Researcher: The surface this nanobody covers is a patch of strands and loops, with a little helix, on a MepB family protein from an unclassified Halobacteriovorax.

The target sequence is: MRRVFIGEIDIKKISEKLDSYIIHEEAQEYNGCSYIYEGKYYIQRSSKVTPKKVGQFVTLWKRDESGKTIPYHLNDPLDYVLIICDTESEQGYFLFPKDALVKKGILSSEYKEGKRGFRLYPKWDQATSKQAISSQKWQLDYFFNGTFQGIR

The starting binder is: QVQLVESGGGMVQPGGSLRLSCAASGFTFRIFYMSWVRRAPGKGPEWVSTINGDGSRTSYADSVKGRFTISRDNAKNTLYLQMNSLKPEDTALYYCARVKPFGFRGDFDHWGQGTQVTVSS

Here is the predicted structure of the unmutated complex.
Amino acid sequence: MRRVFIGEIDIKKISEKLDSYIIHEEAQEYNGCSYIYEGKYYIQRSSKVTPKKVGQFVTLWKRDESGKTIPYHLNDPLDYVLIICDTESEQGYFLFPKDALVKKGILSSEYKEGKRGFRLYPKWDQATSKQAISSQKWQLDYFFNGTFQGIR
Amino acid sequence: QVQLVESGGGMVQPGGSLRLSCAASGFTFRIFYMSWVRRAPGKGPEWVSTINGDGSRTSYADSVKGRFTISRDNAKNTLYLQMNSLKPEDTALYYCARVKPFGFRGDFDHWGQGTQVTVSS
């Protein structure tokens, strides 16, 4: 049953607690949406397995007032970025607090522009390059098995 | 209906302090990011500071960092701005603003009437 919703959070299980649900029409390749859940602001994406490299990739950007793509910023109204990284055989997600993504240069700060996408390494991926091992190490602090059920 | 009512403005000498308050009603205050925005004479709106719903994260314009502190009391539905080391350049009408969920930076959907802060020697 839950695999039918790969690429989306199971909204029906938590829909009674959601505020301000928005589909990100330009991020539908990555099933993008945002919502407020129990007072916290979530940006959600589903990452994609990459065919030439171990790991997964996700875009994470928005448009500025002029219509140009920019990374998300530490001053944006968001609390968490939730990345569903399910495959046909594995279920898991990353729940990144804003501060972790700022620290790792994925979100923009006053001093450094962030990224419009980044690579992810769920615990089932066997990272072998130095950069991938380093990325996986910090990312796994925010990794959870199974389907997102809410913040506790 | 959403209401935001600012208070605490006044006249103060340079180097002085003021504390602004904003009473919020008509919405679930604790889930909204809230901002202070100011409008100096002859200028457009300038973002001052933003606080998230539970108060755990704050941000500030460079011009006020280290001098101003934003805070909130969700039990009292009140937003605050402690302003220290005030300068003549801080003279402005200060607005409490509700941040539009997932909008652009500086995207506000409701404003108060403002409270005047005047810093003069």
């Amino acid at each position: 049953m839950r695999r039918v919703f790969i690429g989306e959070i199971d909204i029906k299980k938590i829909s009674e607690k959601l505020d301000s649900y928005i589909i990100h029409e330009e991020a539908q390749e990555y099933n993008g949406c945002s919502y407020i859940y129990e007072g916290k602001y979530y940006i959600q994406r589903s990452s994609k397995v990459t065919p030439k490299k171990v790991g997964q990739f996700v875009t994470l950007w928005k448009r500025d007032e002029s219509g140009k793509t920019i990374p998300y910023h530490l001053n944006d109204p968001l609390d968490y970025v939730l990345i569903i990284c399910d495959t046909e055989s594995e279920q898991g997600y990353f729940l990144f607090p804003k501060d972790a993504l700022v620290k790792k240069g994925i979100l923009s700060s006053e001093y450094k522009e962030g990224k419009r996408g980044f690579r992810l390494y769920p615990k089932w991926d066997q990272a072998t390059s130095k950069q991938a091992i380093s990325s996986q190490k910090w990312q796994l602090d925010y990794f959870f098995n199974g389907t997102f059920q809410g913040i506790r | 209906q959403v209401q935001l009512v600012e208070s605490g403005g006044g006249m103060v000498q340079p180097g002085g302090s003021l504390r602004l308050s904003c009473a919020a009603s008509g919405f679930t205050f604790r889930i909204f990011y809230m901002s202070w925005v100011r409008r100096a004479p002859g200028k457009g709106p300038e973002w001052v500071s933003t606080i998230n719903g539970d108060g755990s994260r704050t941000s500030y314009a460079d011009s006020v960092k280290g001098r101003f502190t934003i805070s909130r009391d969700n039990a009292k539905n009140t937003l605050y701005l402690q302003m220290n080391s005030l300068k003549p350049e801080d003279t402005a009408l200060y607005y409490c603003a509700r941040v539009k969920p997932f909008g652009f930076r500086g995207d506000f959907d409701h404003w108060g009437q403002g409270t005047q802060v005047t810093v003069s020697s």

Modeller: All structures and binding effects here come from prediction, with no laboratory measurement behind them. Numbering runs sequentially along each chain rather than by an antibody scheme. Substitutions are always in the binder, and each mutant is compared with the baseline, the best design so far.

Researcher: What happens with tyrosine 33 to leucine in CDR1 and arginine 57 to tyrosine in CDR2?

Modeller: Predicted binding is far weaker, with no reliable placement of the binder. Tyr33 lies against the target's Tyr41 and Pro77 and hydrogen bonds to its Asp79 and Leu78 backbone, while Arg57 pairs with target Asp99. Leucine lacks the ring and hydroxyl, and tyrosine the charge, so either could be responsible.

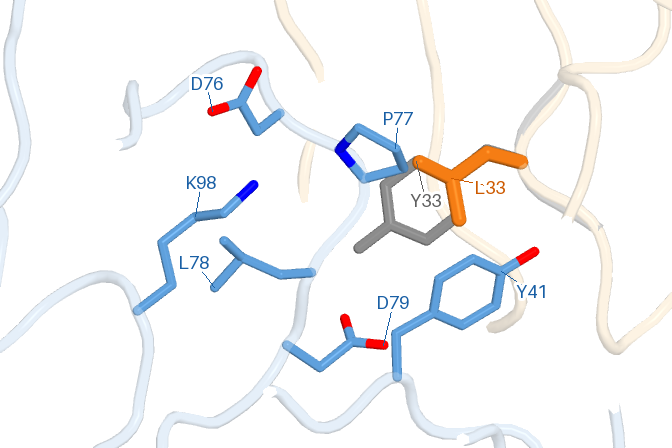
Tyrosine 33 to leucine, overlaid on the baseline pose, with the old side chain gray, the new one orange, and target residues including Tyr41 and Asp79 blue. In every panel, a dashed line is a polar contact in that particular model; the text goes by what most predictions agree on, which may be fewer bonds.

Researcher: And phenylalanine 104 to tyrosine, in CDR3?

Modeller: It is predicted to be tolerated, and the baseline stays. Phe104 rests on the target's Arg63, Asp64 and Glu65, whereas tyrosine only grazes Arg63, suggesting that this packing contributes little.

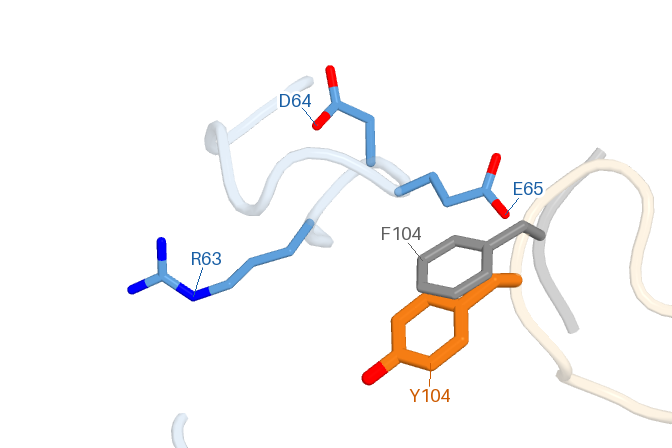
Phenylalanine 104 to tyrosine beside target Arg63, Asp64 and Glu65.

Researcher: What about isoleucine 31 to leucine, in CDR1?

Modeller: Predicted binding is essentially unchanged, so isoleucine stays. The side chain trades target Gly39 for Asp19, while the backbone hydrogen bond to target Tyr41 survives.

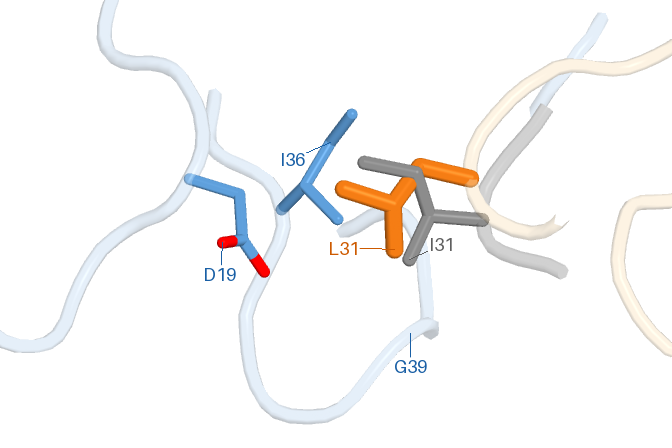
Isoleucine 31 to leucine beside target Asp19, Ile36 and Gly39.

Researcher: Tyrosine 33 to leucine with, in CDR3, proline 101 to threonine and phenylalanine 102 to leucine?

Modeller: This is predicted to be severely damaging, leaving no dependable complex. Pro101 and Phe102 both cover the target's Ile36 and Tyr41, and Phe102 also reaches its Ile22, Ser34, Tyr35 and Ile43. Leucine may underfill that largely hydrophobic patch, but losing Tyr33 confounds the comparison.

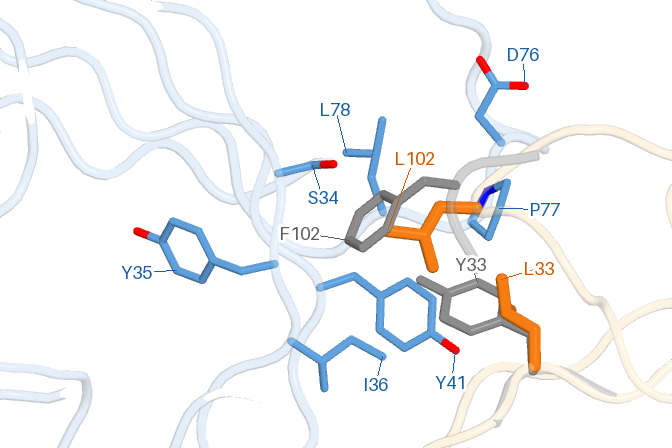
Phenylalanine 102 to leucine and tyrosine 33 to leucine, overlaid near target Ile36, Tyr41 and Pro77.

Researcher: Tyrosine 33 to lysine, arginine 57 to tryptophan and glycine 103 to valine?

Modeller: Predicted binding is much weaker, and the pose is uncertain. Besides changing the partners of target Asp79 and Asp99, this replaces Gly103, which just brushes target Pro77 but may give CDR3 useful flexibility.

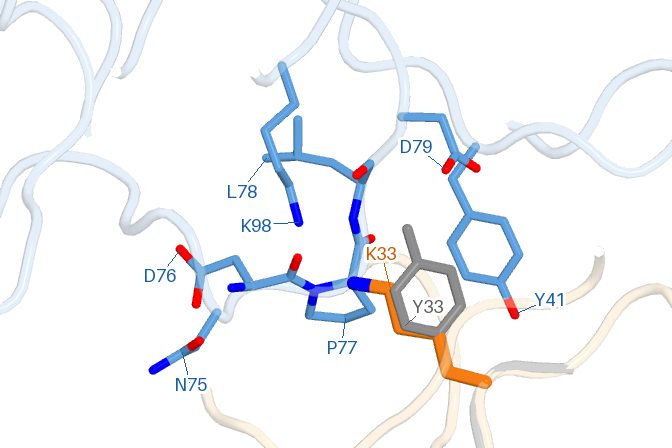
Tyrosine 33 to lysine, overlaid near target Tyr41, Pro77 and Asp79.

Researcher: Arginine 57 to tyrosine, proline 101 to lysine and phenylalanine 104 to tyrosine?

Modeller: Predicted binding is stronger, and this mutant becomes the baseline. Tyr57 gives up the salt bridge to target Asp99, but meets target Lys98 without charge repulsion and hydrogen bonds to the target's Leu74 backbone. Lys101 still touches target Ile36 and adds a hydrogen bond to Ser20. Tyr104 spans target Lys62 through Glu65, bonding to the Arg63 backbone.

Elsewhere, binder Trp47, Ser56 and Asp62 gain contacts with target Asn75, Lys40 and Tyr111 respectively, while Ile31 leaves target Gly39. No single substitution can take the credit.

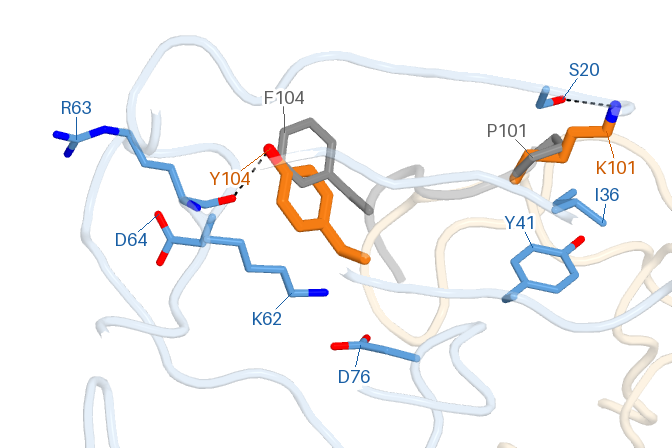
Phenylalanine 104 to tyrosine and proline 101 to lysine beside target Ser20, Ile36 and Arg63.

Researcher: From there, tyrosine 33 to leucine, lysine 101 to leucine and tyrosine 104 to phenylalanine?

Modeller: The set is predicted to be very damaging, and the binder cannot be placed with confidence. It strips polar groups from residues that hydrogen bond to target Leu78, Asp79, Ser20 and Arg63, which plausibly explains the loss.

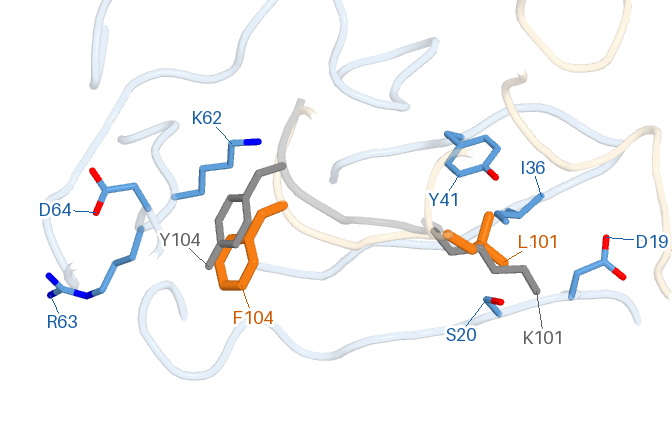
Tyrosine 104 to phenylalanine and lysine 101 to leucine, overlaid near target Ser20, Ile36 and Arg63.

Researcher: Within CDR2, serine 56 to arginine, tyrosine 57 to phenylalanine and serine 59 to asparagine?

Modeller: Far weaker binding is predicted, without a trustworthy pose. The original residues hydrogen bond to target Lys40, Leu74 and Asn75 respectively. Arginine may repel Lys40, and phenylalanine has no hydroxyl to offer the Leu74 backbone.

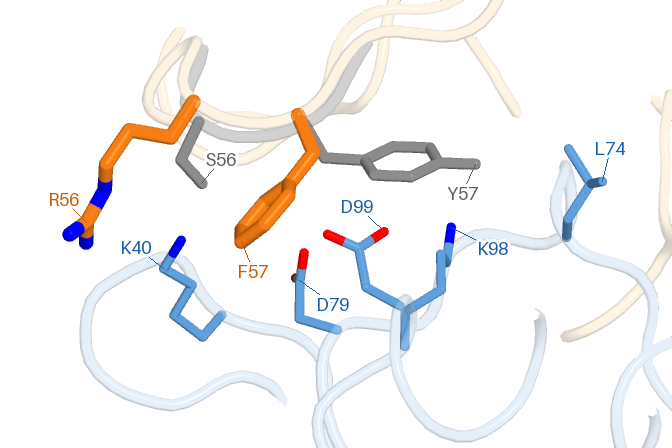
Tyrosine 57 to phenylalanine and serine 56 to arginine, overlaid near target Lys40, Leu74 and Lys98.

Researcher: Asparagine 52 to histidine, tyrosine 57 to serine and tyrosine 104 to phenylalanine?

Modeller: Together they are predicted to be highly damaging, and the new contacts are unresolved. Asn52 in CDR2 hydrogen bonds to target Asp79, where histidine may fit poorly. Both tyrosines' bonds to the target backbone are probably lost too.

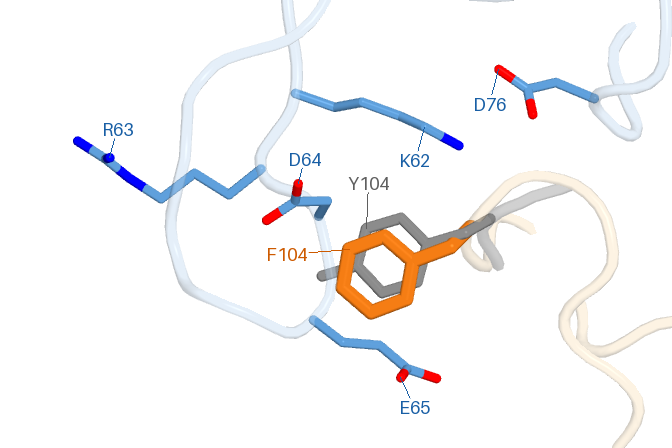
Tyrosine 104 to phenylalanine beside target Lys62, Arg63 and Glu65.

Researcher: Phenylalanine 32 to valine, asparagine 52 to histidine and arginine 105 to glutamine?

Modeller: Predicted binding is much weaker, with no settled arrangement. Phe32 in CDR1 only skims target Tyr41, whereas Arg105 in CDR3 engages target His73, Asn75 and Asp76. Disturbing that loop contact along with Asn52's bond could be costly, though Phe32 might also support the binder's fold.

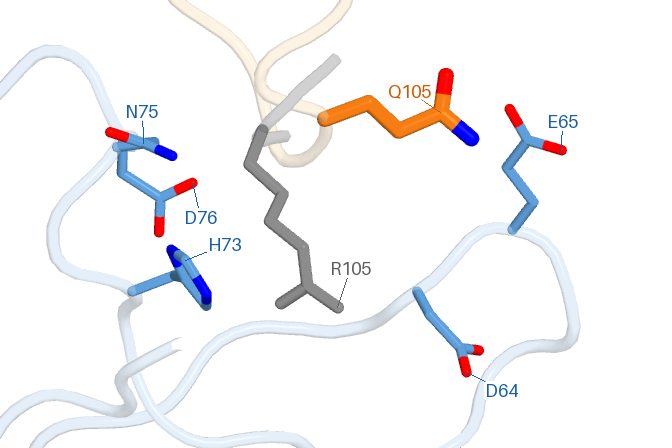
Arginine 105 to glutamine, overlaid near target His73, Asn75 and Asp76.

Researcher: How about tyrosine 57 to leucine and phenylalanine 102 to asparagine?

Modeller: That pair is predicted to be severely damaging, and no clear pose emerges. Leucine cannot reproduce Tyr57's hydrogen bond to target Leu74, and small, polar asparagine seems a poor cover for target Ile22 and Ile36.

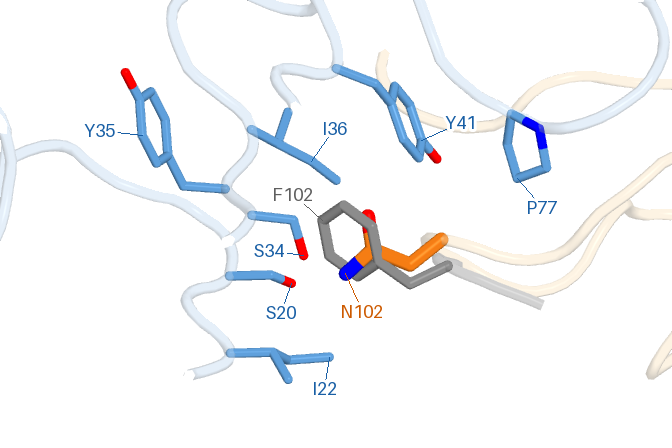
Phenylalanine 102 to asparagine, overlaid near target Ile22, Ile36 and Tyr41.

Researcher: Aspartate 54 to lysine, lysine 101 to serine and tyrosine 104 to histidine?

Modeller: Predicted binding is far weaker, and the placement is doubtful. Asp54 in CDR2 forms a salt bridge with target Lys40, so reversing its charge likely brings repulsion. Contacts with target Ser20 and Arg63 may suffer from the other substitutions.

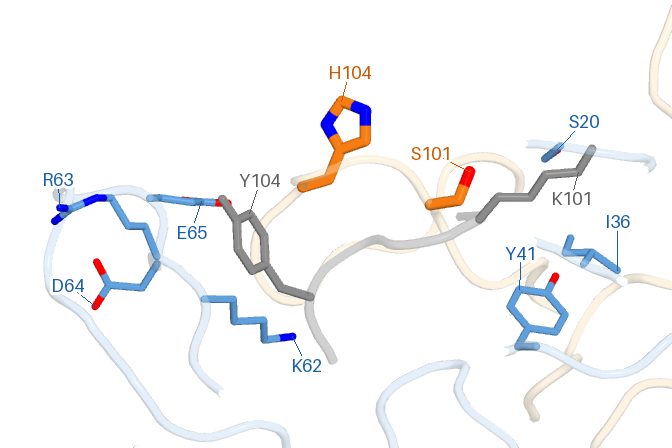
Tyrosine 104 to histidine and lysine 101 to serine, overlaid near target Ser20, Ile36 and Arg63.

Researcher: What does tyrosine 104 to asparagine do alone?

Modeller: It is predicted to be advantageous and joins the baseline. The ring's broad packing and its bond to the target's Arg63 backbone give way to a hydrogen bond with target Lys62. This charged stretch appears to prefer a compact polar partner.

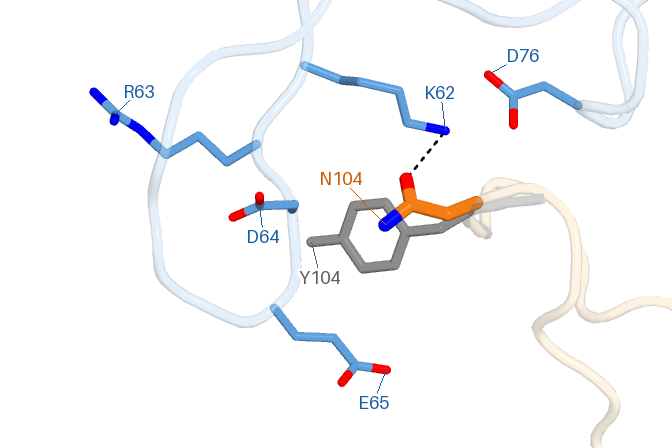
Tyrosine 104 to asparagine beside target Lys62, Arg63 and Asp64.

Researcher: Arginine 30 to asparagine, tyrosine 33 to asparagine and phenylalanine 102 to leucine?

Modeller: Much weaker binding is predicted, with no credible complex. Arg30 in CDR1 hardly reaches target Asp19, so the likelier cause is removing the rings that cover target Pro77 and Ile36.

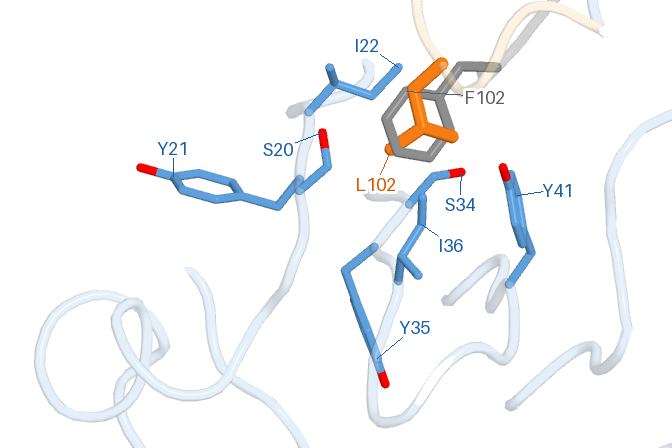
Phenylalanine 102 to leucine, overlaid near target Ile22, Tyr35 and Ile36.

Researcher: Tyrosine 33 to asparagine with serine 56 to arginine?

Modeller: The combination is predicted to be very damaging, leaving the geometry undetermined. Asparagine is probably too short to replace Tyr33's bonds to target Leu78 and Asp79, and arginine puts positive charge where Ser56 bonds to target Lys40.

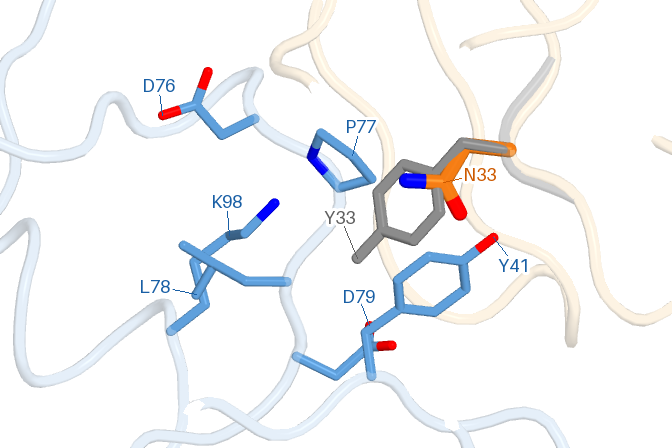
Tyrosine 33 to asparagine, overlaid near target Tyr41, Leu78 and Asp79.

Researcher: And asparagine 104 to phenylalanine?

Modeller: Predicted binding is far weaker, so asparagine stays. The ring sits against target Lys62 and Arg63 but loses the hydrogen bond to Lys62, while binder Phe102 trades target Ser20 for Ile43. Packing here apparently cannot replace the polar contact.

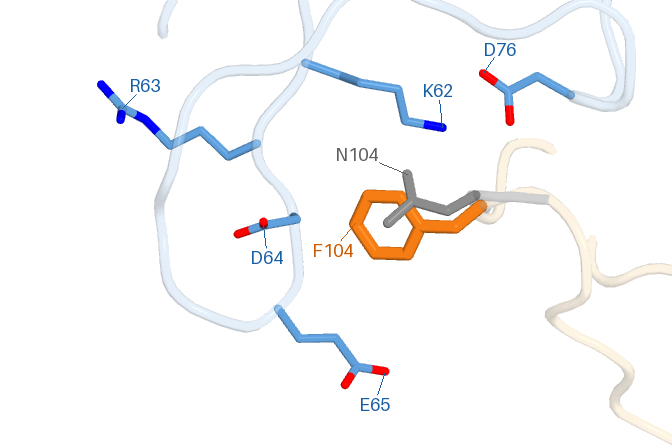
Asparagine 104 to phenylalanine beside target Lys62 and Arg63.

Researcher: Serine 59 to asparagine with arginine 105 to tyrosine?

Modeller: Predicted binding is stronger, and both are kept. Asn59 preserves the hydrogen bond to target Asn75. Tyr105 lies along target His73, Asn75 and Asp76, keeping the backbone bond to Asp76 but losing arginine's hydrogen bond to His73 and salt bridge to Glu110.

Binder Tyr57 gains a bond to target Asn75, while binder Gly103 loses one to target Lys62 and binder Asp62 approaches the target's like-charged Glu110. These mixed changes do not clearly explain the gain.

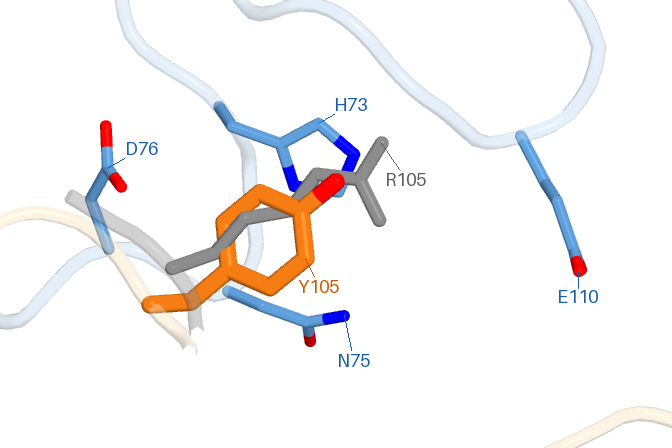
Arginine 105 to tyrosine beside target His73, Asn75, Asp76 and Glu110.

Researcher: Which design is best overall?

Modeller: This one, carrying Tyr57, Asn59, Lys101, Asn104 and Tyr105. Its predicted binding is far stronger than the start's, and its interface is confidently modelled.

Its sequence is: QVQLVESGGGMVQPGGSLRLSCAASGFTFRIFYMSWVRRAPGKGPEWVSTINGDGSYTNYADSVKGRFTISRDNAKNTLYLQMNSLKPEDTALYYCARVKKFGNYGDFDHWGQGTQVTVSS

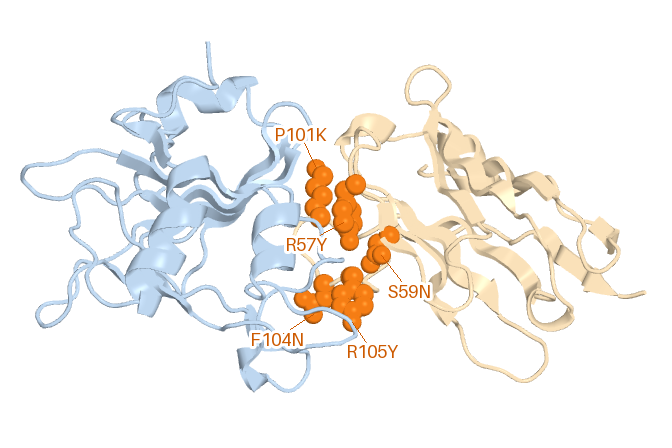
The final complex, with the target pale blue, the binder pale orange and side chains differing from the start as orange spheres.

Researcher: So what does this target want from a binder?

Modeller: The predictions favor two aromatic anchors: Tyr33, bonding to target Leu78 and Asp79, and Phe102, covering the strands around target Ile36. Every mutant replacing either fares far worse, although neither is changed alone. They also favor short polar residues: Asn52 facing target Asp79, Asp54 and Ser56 facing target Lys40, and Asn104 facing target Lys62, the only gain traced to one substitution.

Tyr57, Asn59 and Tyr105 along the target's Asn75 loop, and Lys101 over its Ile36, are supported only in combination. The predictions argue against shrinking the anchors, putting histidine at 52, bringing positive charge toward target Lys40, or exchanging Asn104 for an aromatic ring.